Antibody Fv replacements against chloroplastic 30S ribosomal protein 3

The target was the chloroplastic 30S ribosomal protein 3 from Isochrysidaceae.

Target sequence: MYMSFRFKLVWRENLLGIAIDQIYGEHVVPLTNYYYWPRSDAWSQIRLELKAKNWISVTEQTFILNKTTEILNKLQASPKQNSIFDGSKMSDVEIIATL

Starting Fv, numbered sequentially along each chain: VH: EVKLEESGGGLVQPGGSMKLSCVASGFTSDVIDINWVRQSPEKGLEWVAEILTKGSISVTYYAESVKGRFTISSDKSKRSVYLQMNNLRAEDTGIYFCSLRTFPGQYWGQGTLVTVSS VL: QAVVTQESALTTSPGETVTLTCRSSTGAVTNSHIVNWVQEKPDHLFTGLIGGISNRVPGVPARFSGSLIGDKAALTITGAQTDDEAIYFCALWYALYQVFGGGTKLTVL

Here is the predicted structure of the unmutated complex.
């Protein structure tokens, strides 16, 4: 039994947009909308949305939220590398994480 | 400037009930994450309950020690969060703080004292 | 349930640098954790200092900094002042719940 999640990171001006999909086989199930940080508290918004999905276990929610935290903390900890205000020079990124 | 103000504490006997209020202002977000945290000499700081709201949707979480006895709720029109505490026990005695969590930070009120004593 | 452990007490002097640490029973504290540092002064006055791992809450003096040191979170006070005498709590968010450490009483002599 394996479960993969796709973290879609998009750069819009000075914002990082985050959305998560669930992947199994060829099927992709969107789990969340896009939330744009720091304009909104993307972590809290993702957390609220995941709680509403009863097929996502506590273990899976924790995994997804910990990865989201890691992404945001690394961006905050490296201001020289992570000029989020100049997101026009960054490429959109997908991160596949498998539980 | 975030402001949080708790009220409603006081003296209550074991088995009694009490309702705490938290008025929160000074922030702009469509998702609001309010927590109750209590402090006692015996246990230090203990997270009690959380309400996470967006519009009319809310999600609540409780510490195991209070499940079934405490209910957290909100009234967005009054910028208020409530903690209904039922079947109170001596170990529920403490100073109850309302705190607002944002991703980078956490903001605290001044607390309201709850004493559960016979 | 996770347990968060802090030094029970530390003593420093004005002008010195002091570092408080925060350990999780679940393993190393990493960038996957949300670490908060909170100061308690007399009459139960709580002030958030650090959010995430290293971000100062607006208005917090620059002498307070947060970091990871080895497998622990750390709060460093660079150039301690006498009014920094307080109890300092760390708190870790484990995605769905928060756990506070026991607090470190900092004495500035």
């Amino acid at each position: 039994m394996y479960m993969s999640f796709r973290f879609k990171l998009v750069w819009r001006e000075n914002l990082l947009g985050i959305a998560i999909d669930q992947i199994y086989g060829e099927h992709v199930v969107p789990l969340t909308n896009y939330y744009y940080w720091p304009r909104s508290d993307a972590w809290s918004q993702i957390r609220l949305e995941l709680k509403a999905k009863n097929w996502i276990s506590v273990t899976e929610q924790t995994f997804i939220l910990n990865k989201t935290t890691e992404i945001l903390n690394k961006l905050q900890a490296s201001p020289k590398q992570n000029s989020i205000f100049d997101g026009s020079k960054m490429s959109d990124v997908e991160i596949i994480a498998t539980l | 400037e975030v402001k949080l103000e708790e009220s409603g504490g006081g003296l209550v006997q074991p088995g009694g009930s009490m309702k705490l209020s938290c008025v929160a202002s000074g922030f702009t977000s469509d998702v609001i994450d309010i927590n109750w945290v209590r402090q006692s000499p015996e246990k230090g700081l203990e997270w009690v309950a959380e309400i996470l709201t967006k519009g009319s949707i809310s999600v609540t979480y409780y510490a195991e020690s209070v499940k079934g006895r405490f209910t957290i709720s909100s009234d967005k029109s009054k910028r208020s969060v409530y903690l209904q505490m039922n079947n109170l026990r001596a170990e529920d005695t403490g100073i109850y703080f309302c705190s607002l969590r944002t991703f980078p930070g956490q903001y605290w009120g001044q607390g309201t004292l709850v004493t559960v004593s016979s | 349930q996770a347990v968060v452990t802090q030094e029970s007490a530390l003593t420093t002097s004005p002008g010195e640098t002091v570092t408080l640490t925060c350990r999780s029973s679940t393993g190393a504290v990493t960038n996957s954790h949300i670490v908060n540092w909170v100061q308690e002064k007399p009459d139960h006055l709580f002030t958030g200092l650090i959010g995430g791992i290293s971000n100062r809450v607006p208005g917090v003096p620059a002498r307070f900094s947060g970091s990871l040191i080895g497998d622990k979170a750390a709060l460093t006070i660079t150039g301690a002042q006498t009014d920094d005498e307080a109890i300092y709590f760390c708190a870790l968010w484990y995605a769905l719940y928060q756990v506070f450490g026991g607090g470190t009483k900092l004495t500035v002599l």

All structures and effects on binding were computed with a model, not measured.

The first mutant combined heavy-chain E to L at position 50, heavy-chain F to M at position 103 and light-chain G to F at position 52. E50 had formed a salt bridge with target R47. F103 had rested against target W43, L72 and Q76, with a backbone hydrogen bond to D41, while G52 had grazed target N73. Predicted affinity decreased sharply, and the model could not place the antibody reliably. Losing the salt bridge may have contributed, but no replacement was isolated. The starting design remained the baseline.

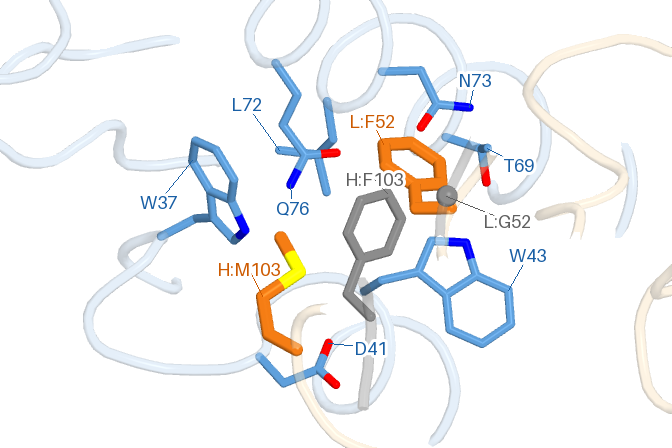
Heavy-chain F to M at position 103 and light-chain G to F at position 52, overlaid on the earlier pose near target W43, L72 and N73, with old side chains gray, new ones orange and target residues blue. Each close-up shows one of several predicted models, with close polar atoms joined by dashes; the description keeps to bonds found in a majority of the models.

Next came light-chain I to T at position 34, in CDR-L1, where isoleucine had packed against target W43 and T69. The mutant ranked far worse and was dropped. No dependable pose emerged, perhaps because the smaller, polar threonine covered the tryptophan poorly.

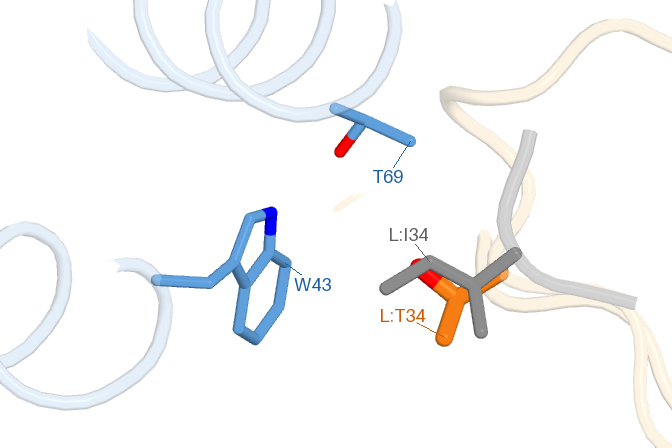
Light-chain I to T at position 34, overlaid on the earlier pose beside target W43 and T69.

Light-chain W to L at position 93 replaced a CDR-L3 tryptophan that had only brushed target R47. This was predicted to improve binding greatly and became the baseline. The leucine made no consistent contact, but heavy-chain R101 gained a salt bridge to target D41, and heavy-chain Y61 and V59 reached target R47 and A52, respectively, while some other contacts lapsed. Removing the bulky ring probably let the interface settle differently.

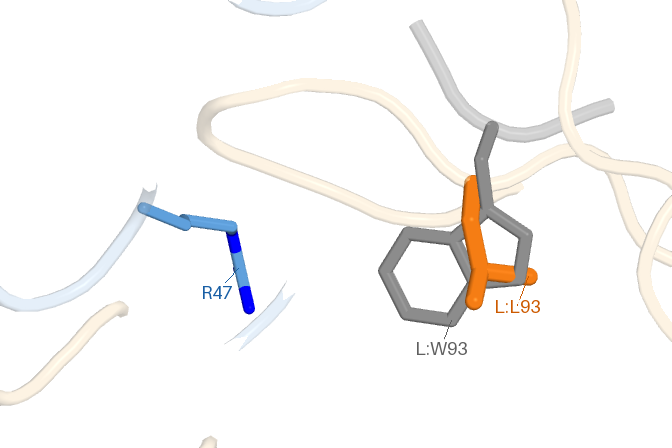
Light-chain W to L at position 93, with target R47.

Heavy-chain V to L at position 59 enlarged a CDR-H2 residue lying against target L48, K51 and A52. Predicted affinity decreased steeply, so valine stayed. Leucine still met L48 and K51 but lost A52, a small change that did not explain so large a drop.

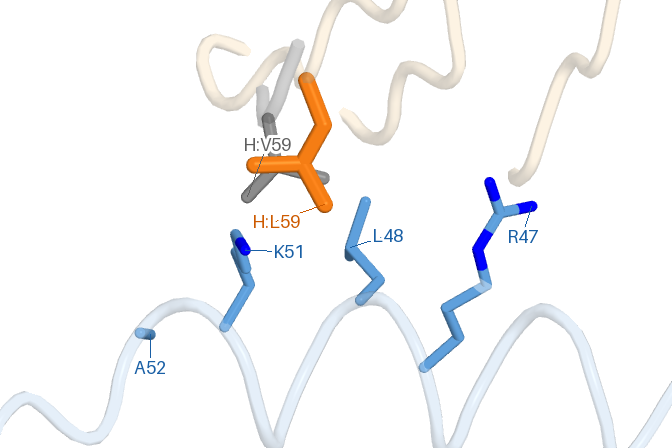
Heavy-chain V to L at position 59, with target L48, K51 and A52.

In the same loop, heavy-chain L to Y at position 52 altered a contact with target S44 and L48. The mutant ranked far below the baseline and was set aside. Its binding geometry was uncertain; the rigid ring may have fitted poorly against the target helix.

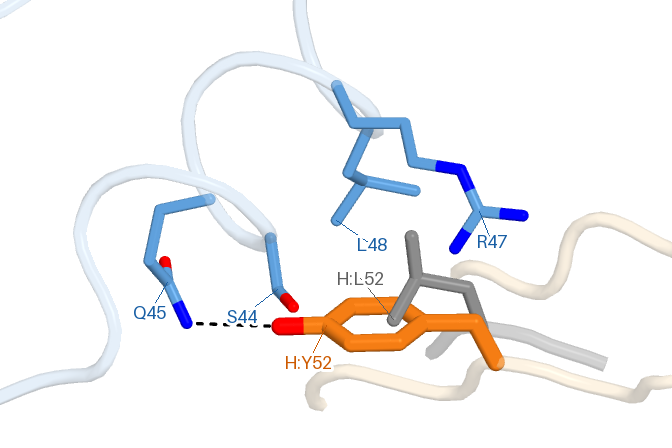
Heavy-chain L to Y at position 52, with target S44, R47 and L48.

Heavy-chain D to E at position 33 and L to I at position 52 were combined with light-chain S to Y at position 32. D33 had lightly touched target S44 and R47, L52 had met target S44 and L48, and S32 had met target N66. The set was predicted to impair binding severely and was discarded. Without a reliable complex, crowding by tyrosine and altered branching at position 52 were only possible explanations.

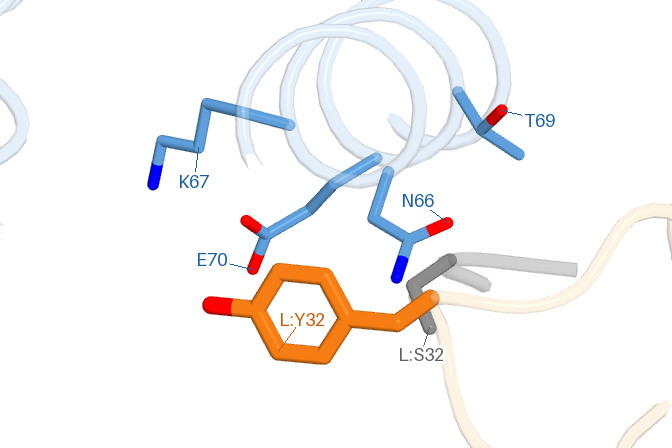
Light-chain S to Y at position 32, with target N66, T69 and E70.

Light-chain I to L at position 34 changed the shape of the side chain facing target W43 and T69. A large decrease in predicted affinity left the baseline unchanged. The model found no convincing pose. Since leucine matches isoleucine in size and is similarly nonpolar, branching at the beta carbon seemed to matter alongside hydrophobicity.

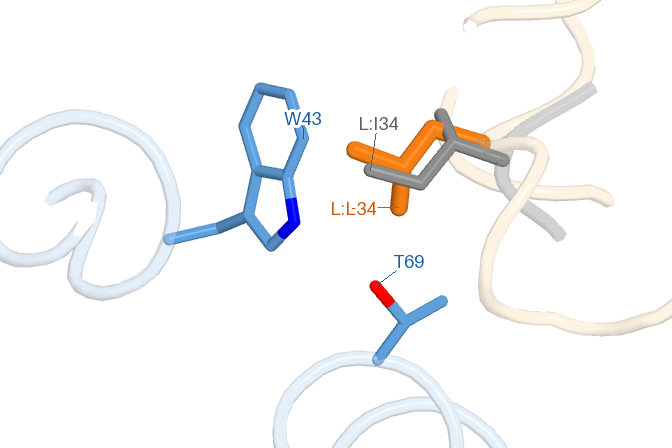
Light-chain I to L at position 34, overlaid on the earlier pose beside target W43 and T69.

Another mutant carried heavy-chain V to M at position 59, heavy-chain F to Y at position 103 and light-chain I to V at position 34. In the baseline, V59 had touched target L48, K51 and A52, F103 target W37 and D41, and I34 target W43 and T69. It ranked worse and was not kept. M59 and V34 retained their partners, while Y103 lay against target W43, L72 and Q76, with a hydrogen bond to N73 and a backbone one to D41. Heavy-chain R101 lost its salt bridge to target D41 and its packing against W43, a possible cost that could not be traced to one replacement.

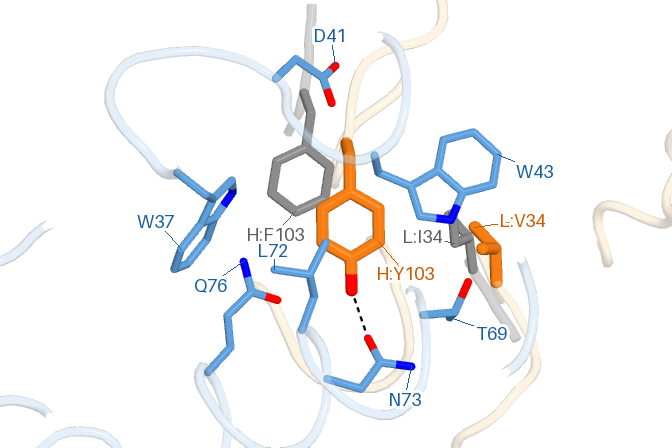
Heavy-chain F to Y at position 103 and light-chain I to V at position 34, with target D41, W43, T69 and N73.

Heavy-chain D to L at position 33 and T to D at position 53 came with light-chain G to Q at position 52. The old contacts were all marginal: D33 with target S44 and R47, T53 with target L48, and G52 with target N73. Predicted affinity decreased greatly, and the baseline stood. No trustworthy pose resulted. A charge near L48 or added bulk at the glycine might have been responsible.

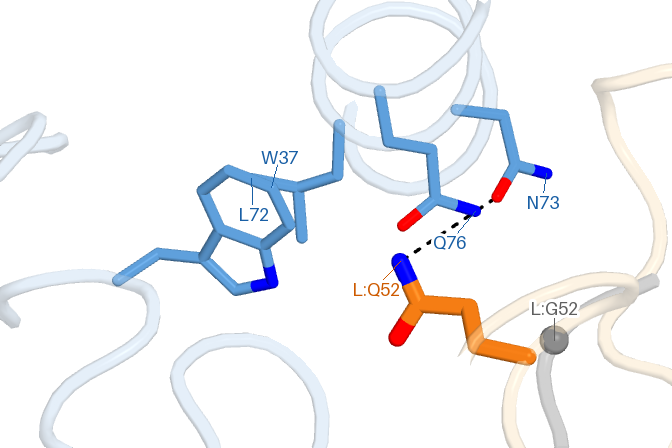
Light-chain G to Q at position 52, with target W37, N73 and Q76.

The next mutant joined heavy-chain L to V at position 52 and T to A at position 53 with light-chain L to N at position 96. L52 had leaned on target S44 and L48, T53 had skimmed L48, and L96 had covered target V58. It ranked far worse and was dropped. Its placement was unresolved, though reduced nonpolar packing across both chains was a plausible cause.

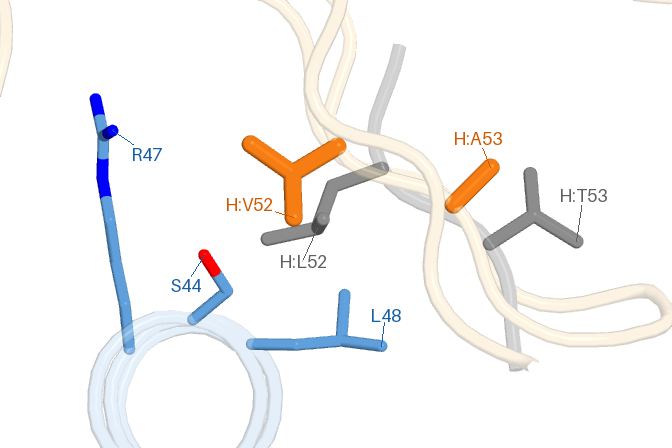
Heavy-chain L to V at position 52 and T to A at position 53, with target S44, R47 and L48.

Light-chain Y to R at position 94 changed a CDR-L3 residue in glancing contact with target W43 and R47. Predicted affinity was essentially unchanged, and tyrosine was retained. Arginine reached target N66 and several heavy-chain contacts returned, but heavy-chain R101 lost its hold on target D41 and W43. Gains and losses apparently balanced.

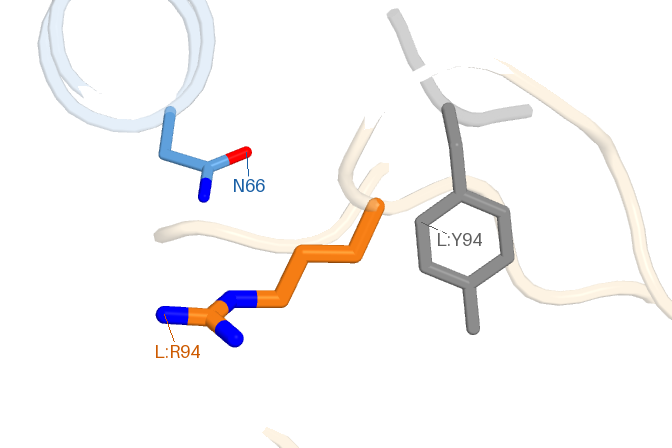
Light-chain Y to R at position 94, with target N66.

Heavy-chain P to N at position 104 replaced a CDR-H3 proline with no lasting target contact. The mutant ranked better and was carried forward. Asparagine packed against target W37 and hydrogen-bonded to Q76. Heavy-chain D30 regained a hydrogen bond to target Q45, although the heavy-chain R101 salt bridge disappeared. The new amide contacts, and perhaps a less constrained loop, likely accounted for the gain.

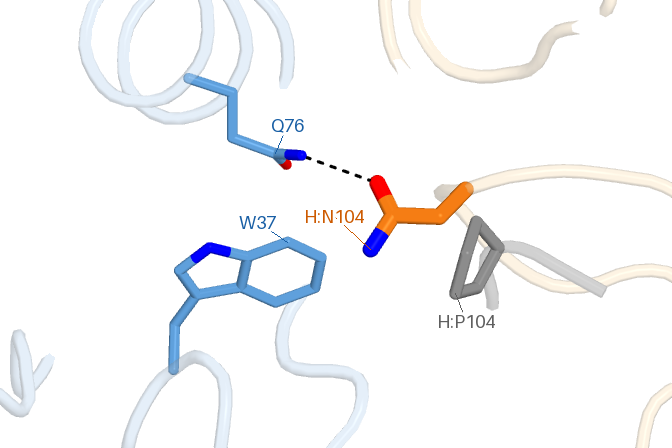
Heavy-chain P to N at position 104, with target W37 and Q76.

Heavy-chain F to I at position 103 removed a ring that now spanned target W37, W43, T69, L72 and Q76, alongside a backbone hydrogen bond to D41. The mutant ranked about level with the baseline, which stayed. Isoleucine touched only W37 and D41. New packing elsewhere, including light-chain I53 against target W37 and heavy-chain V59 against target L48, may have compensated.

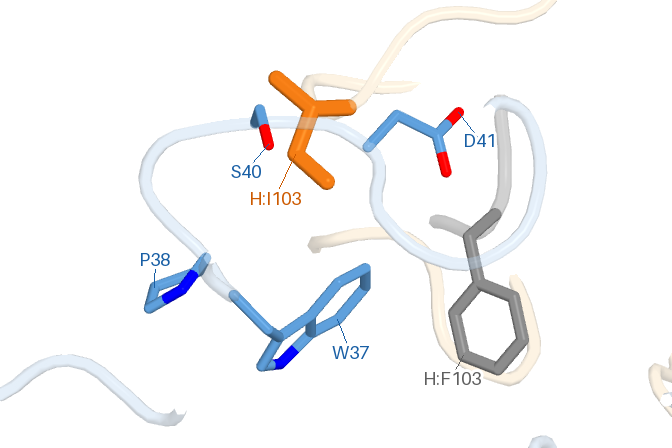
Heavy-chain F to I at position 103, with the old binder overlaid on the new pose near target W37 and D41.

Heavy-chain D to N at position 33 and V to L at position 59 were tried with light-chain N to Y at position 55, in CDR-L2. D33 had formed a salt bridge with target R47, V59 had touched target K51, and N55 had packed against and hydrogen-bonded to target Q76. Predicted affinity increased, and all three entered the baseline. Y55 lay against target W37, L72 and Q76, hydrogen-bonding to W37 and the L72 backbone. N33 only grazed target S44 and R47, and L59 met target L48 and K51. Because L59 alone had fared badly earlier, its effect either depended on context or was outweighed here.

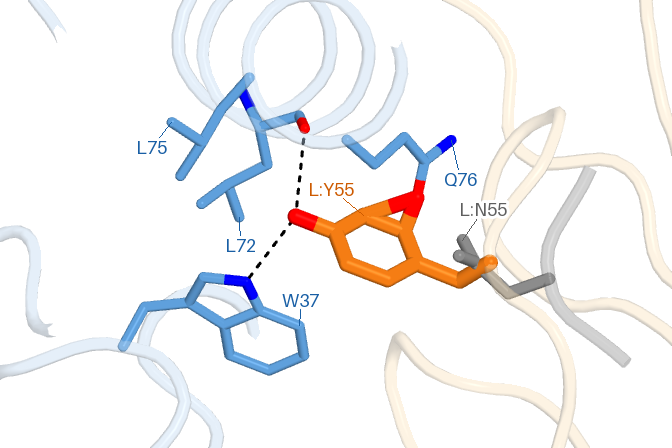
Light-chain N to Y at position 55, with target W37, L72 and Q76.

Light-chain Y to N at position 55 then reverted only the residue contacting target W37, L72 and Q76. This was predicted to impair binding, so tyrosine stayed. Asparagine kept just the Q76 packing, and heavy-chain N104 lost target W37. The comparison supported a contribution from tyrosine itself, probably because its ring covered nonpolar surface while its hydroxyl reached hydrogen-bond partners.

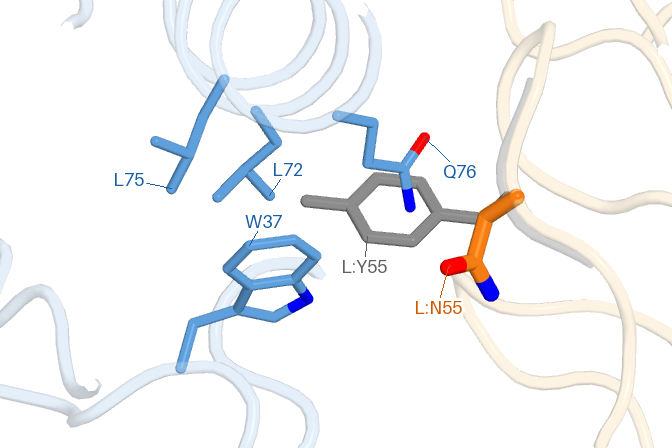
Light-chain Y to N at position 55, with target W37, L72 and Q76.

Three light-chain replacements were made together: S to L at position 32, I to V at position 34 and I to F at position 53. S32 had touched target N66, I34 target W43 and T69, and I53 target N73, where it also made a backbone hydrogen bond. The mutant ranked far worse and was discarded. It could not be positioned with confidence. Since V34 had preserved its contacts earlier, added bulk at position 32 or 53 was a reasonable but untested explanation.

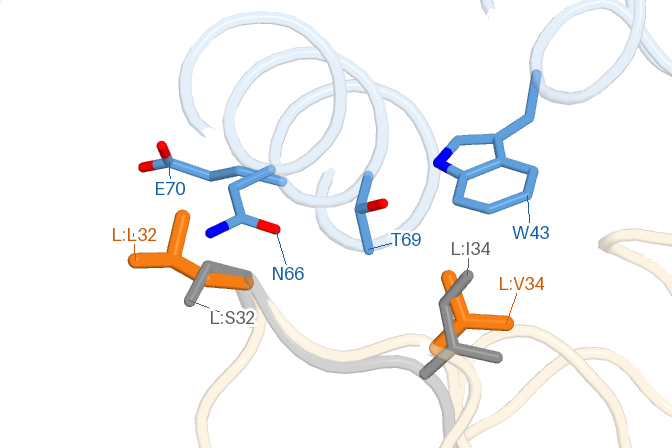
Light-chain S to L at position 32 and I to V at position 34, with target W43, N66 and T69.

The best design carried heavy-chain N33, L59 and N104 and light-chain Y55 and L93. It ranked far better than the start and had a confidently predicted interface, in which L93 now touched target W43.

Final sequence: VH: EVKLEESGGGLVQPGGSMKLSCVASGFTSDVININWVRQSPEKGLEWVAEILTKGSISLTYYAESVKGRFTISSDKSKRSVYLQMNNLRAEDTGIYFCSLRTFNGQYWGQGTLVTVSS VL: QAVVTQESALTTSPGETVTLTCRSSTGAVTNSHIVNWVQEKPDHLFTGLIGGISYRVPGVPARFSGSLIGDKAALTITGAQTDDEAIYFCALLYALYQVFGGGTKLTVL

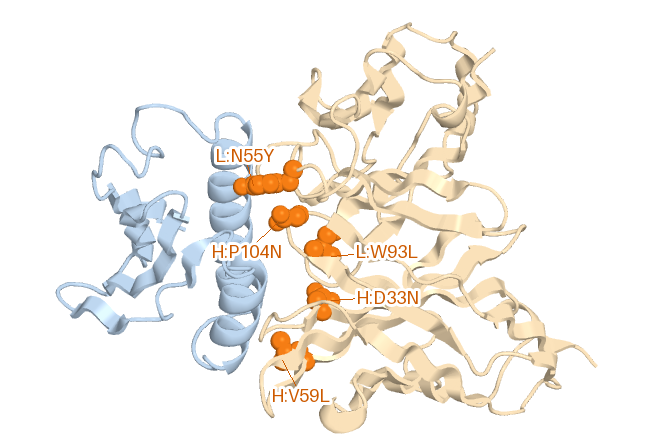
The final complex, with the target pale blue, the binder pale orange and side chains that differ from the start as orange spheres.

Overall, the predictions favored a binder that covered target W37, L72 and Q76 with side chains able both to pack and to hydrogen-bond, namely tyrosine at light-chain 55 and asparagine at heavy-chain 104. Around target W43 and T69, they favored nonpolar, beta-branched isoleucine at light-chain 34, and leucine over tryptophan at light-chain 93. Heavy-chain 103 accepted either hydrophobic phenylalanine or isoleucine. Target L48 was best served by leucine at heavy-chain 52, while the preference at heavy-chain 59 remained unsettled. Polar contacts completed the modelled interface, though none of these was tested alone: acidic heavy-chain E50 with target R47, heavy-chain D30 and K54 with target Q45, and CDR-L1 backbone bonds with target E70 and N73.

The predictions disfavored threonine or leucine at light-chain 34 and tyrosine at heavy-chain 52. With less certainty, since the evidence came from combined replacements, they also argued against bulky residues at light-chain 32 and 52 and against removing the charge at heavy-chain 50.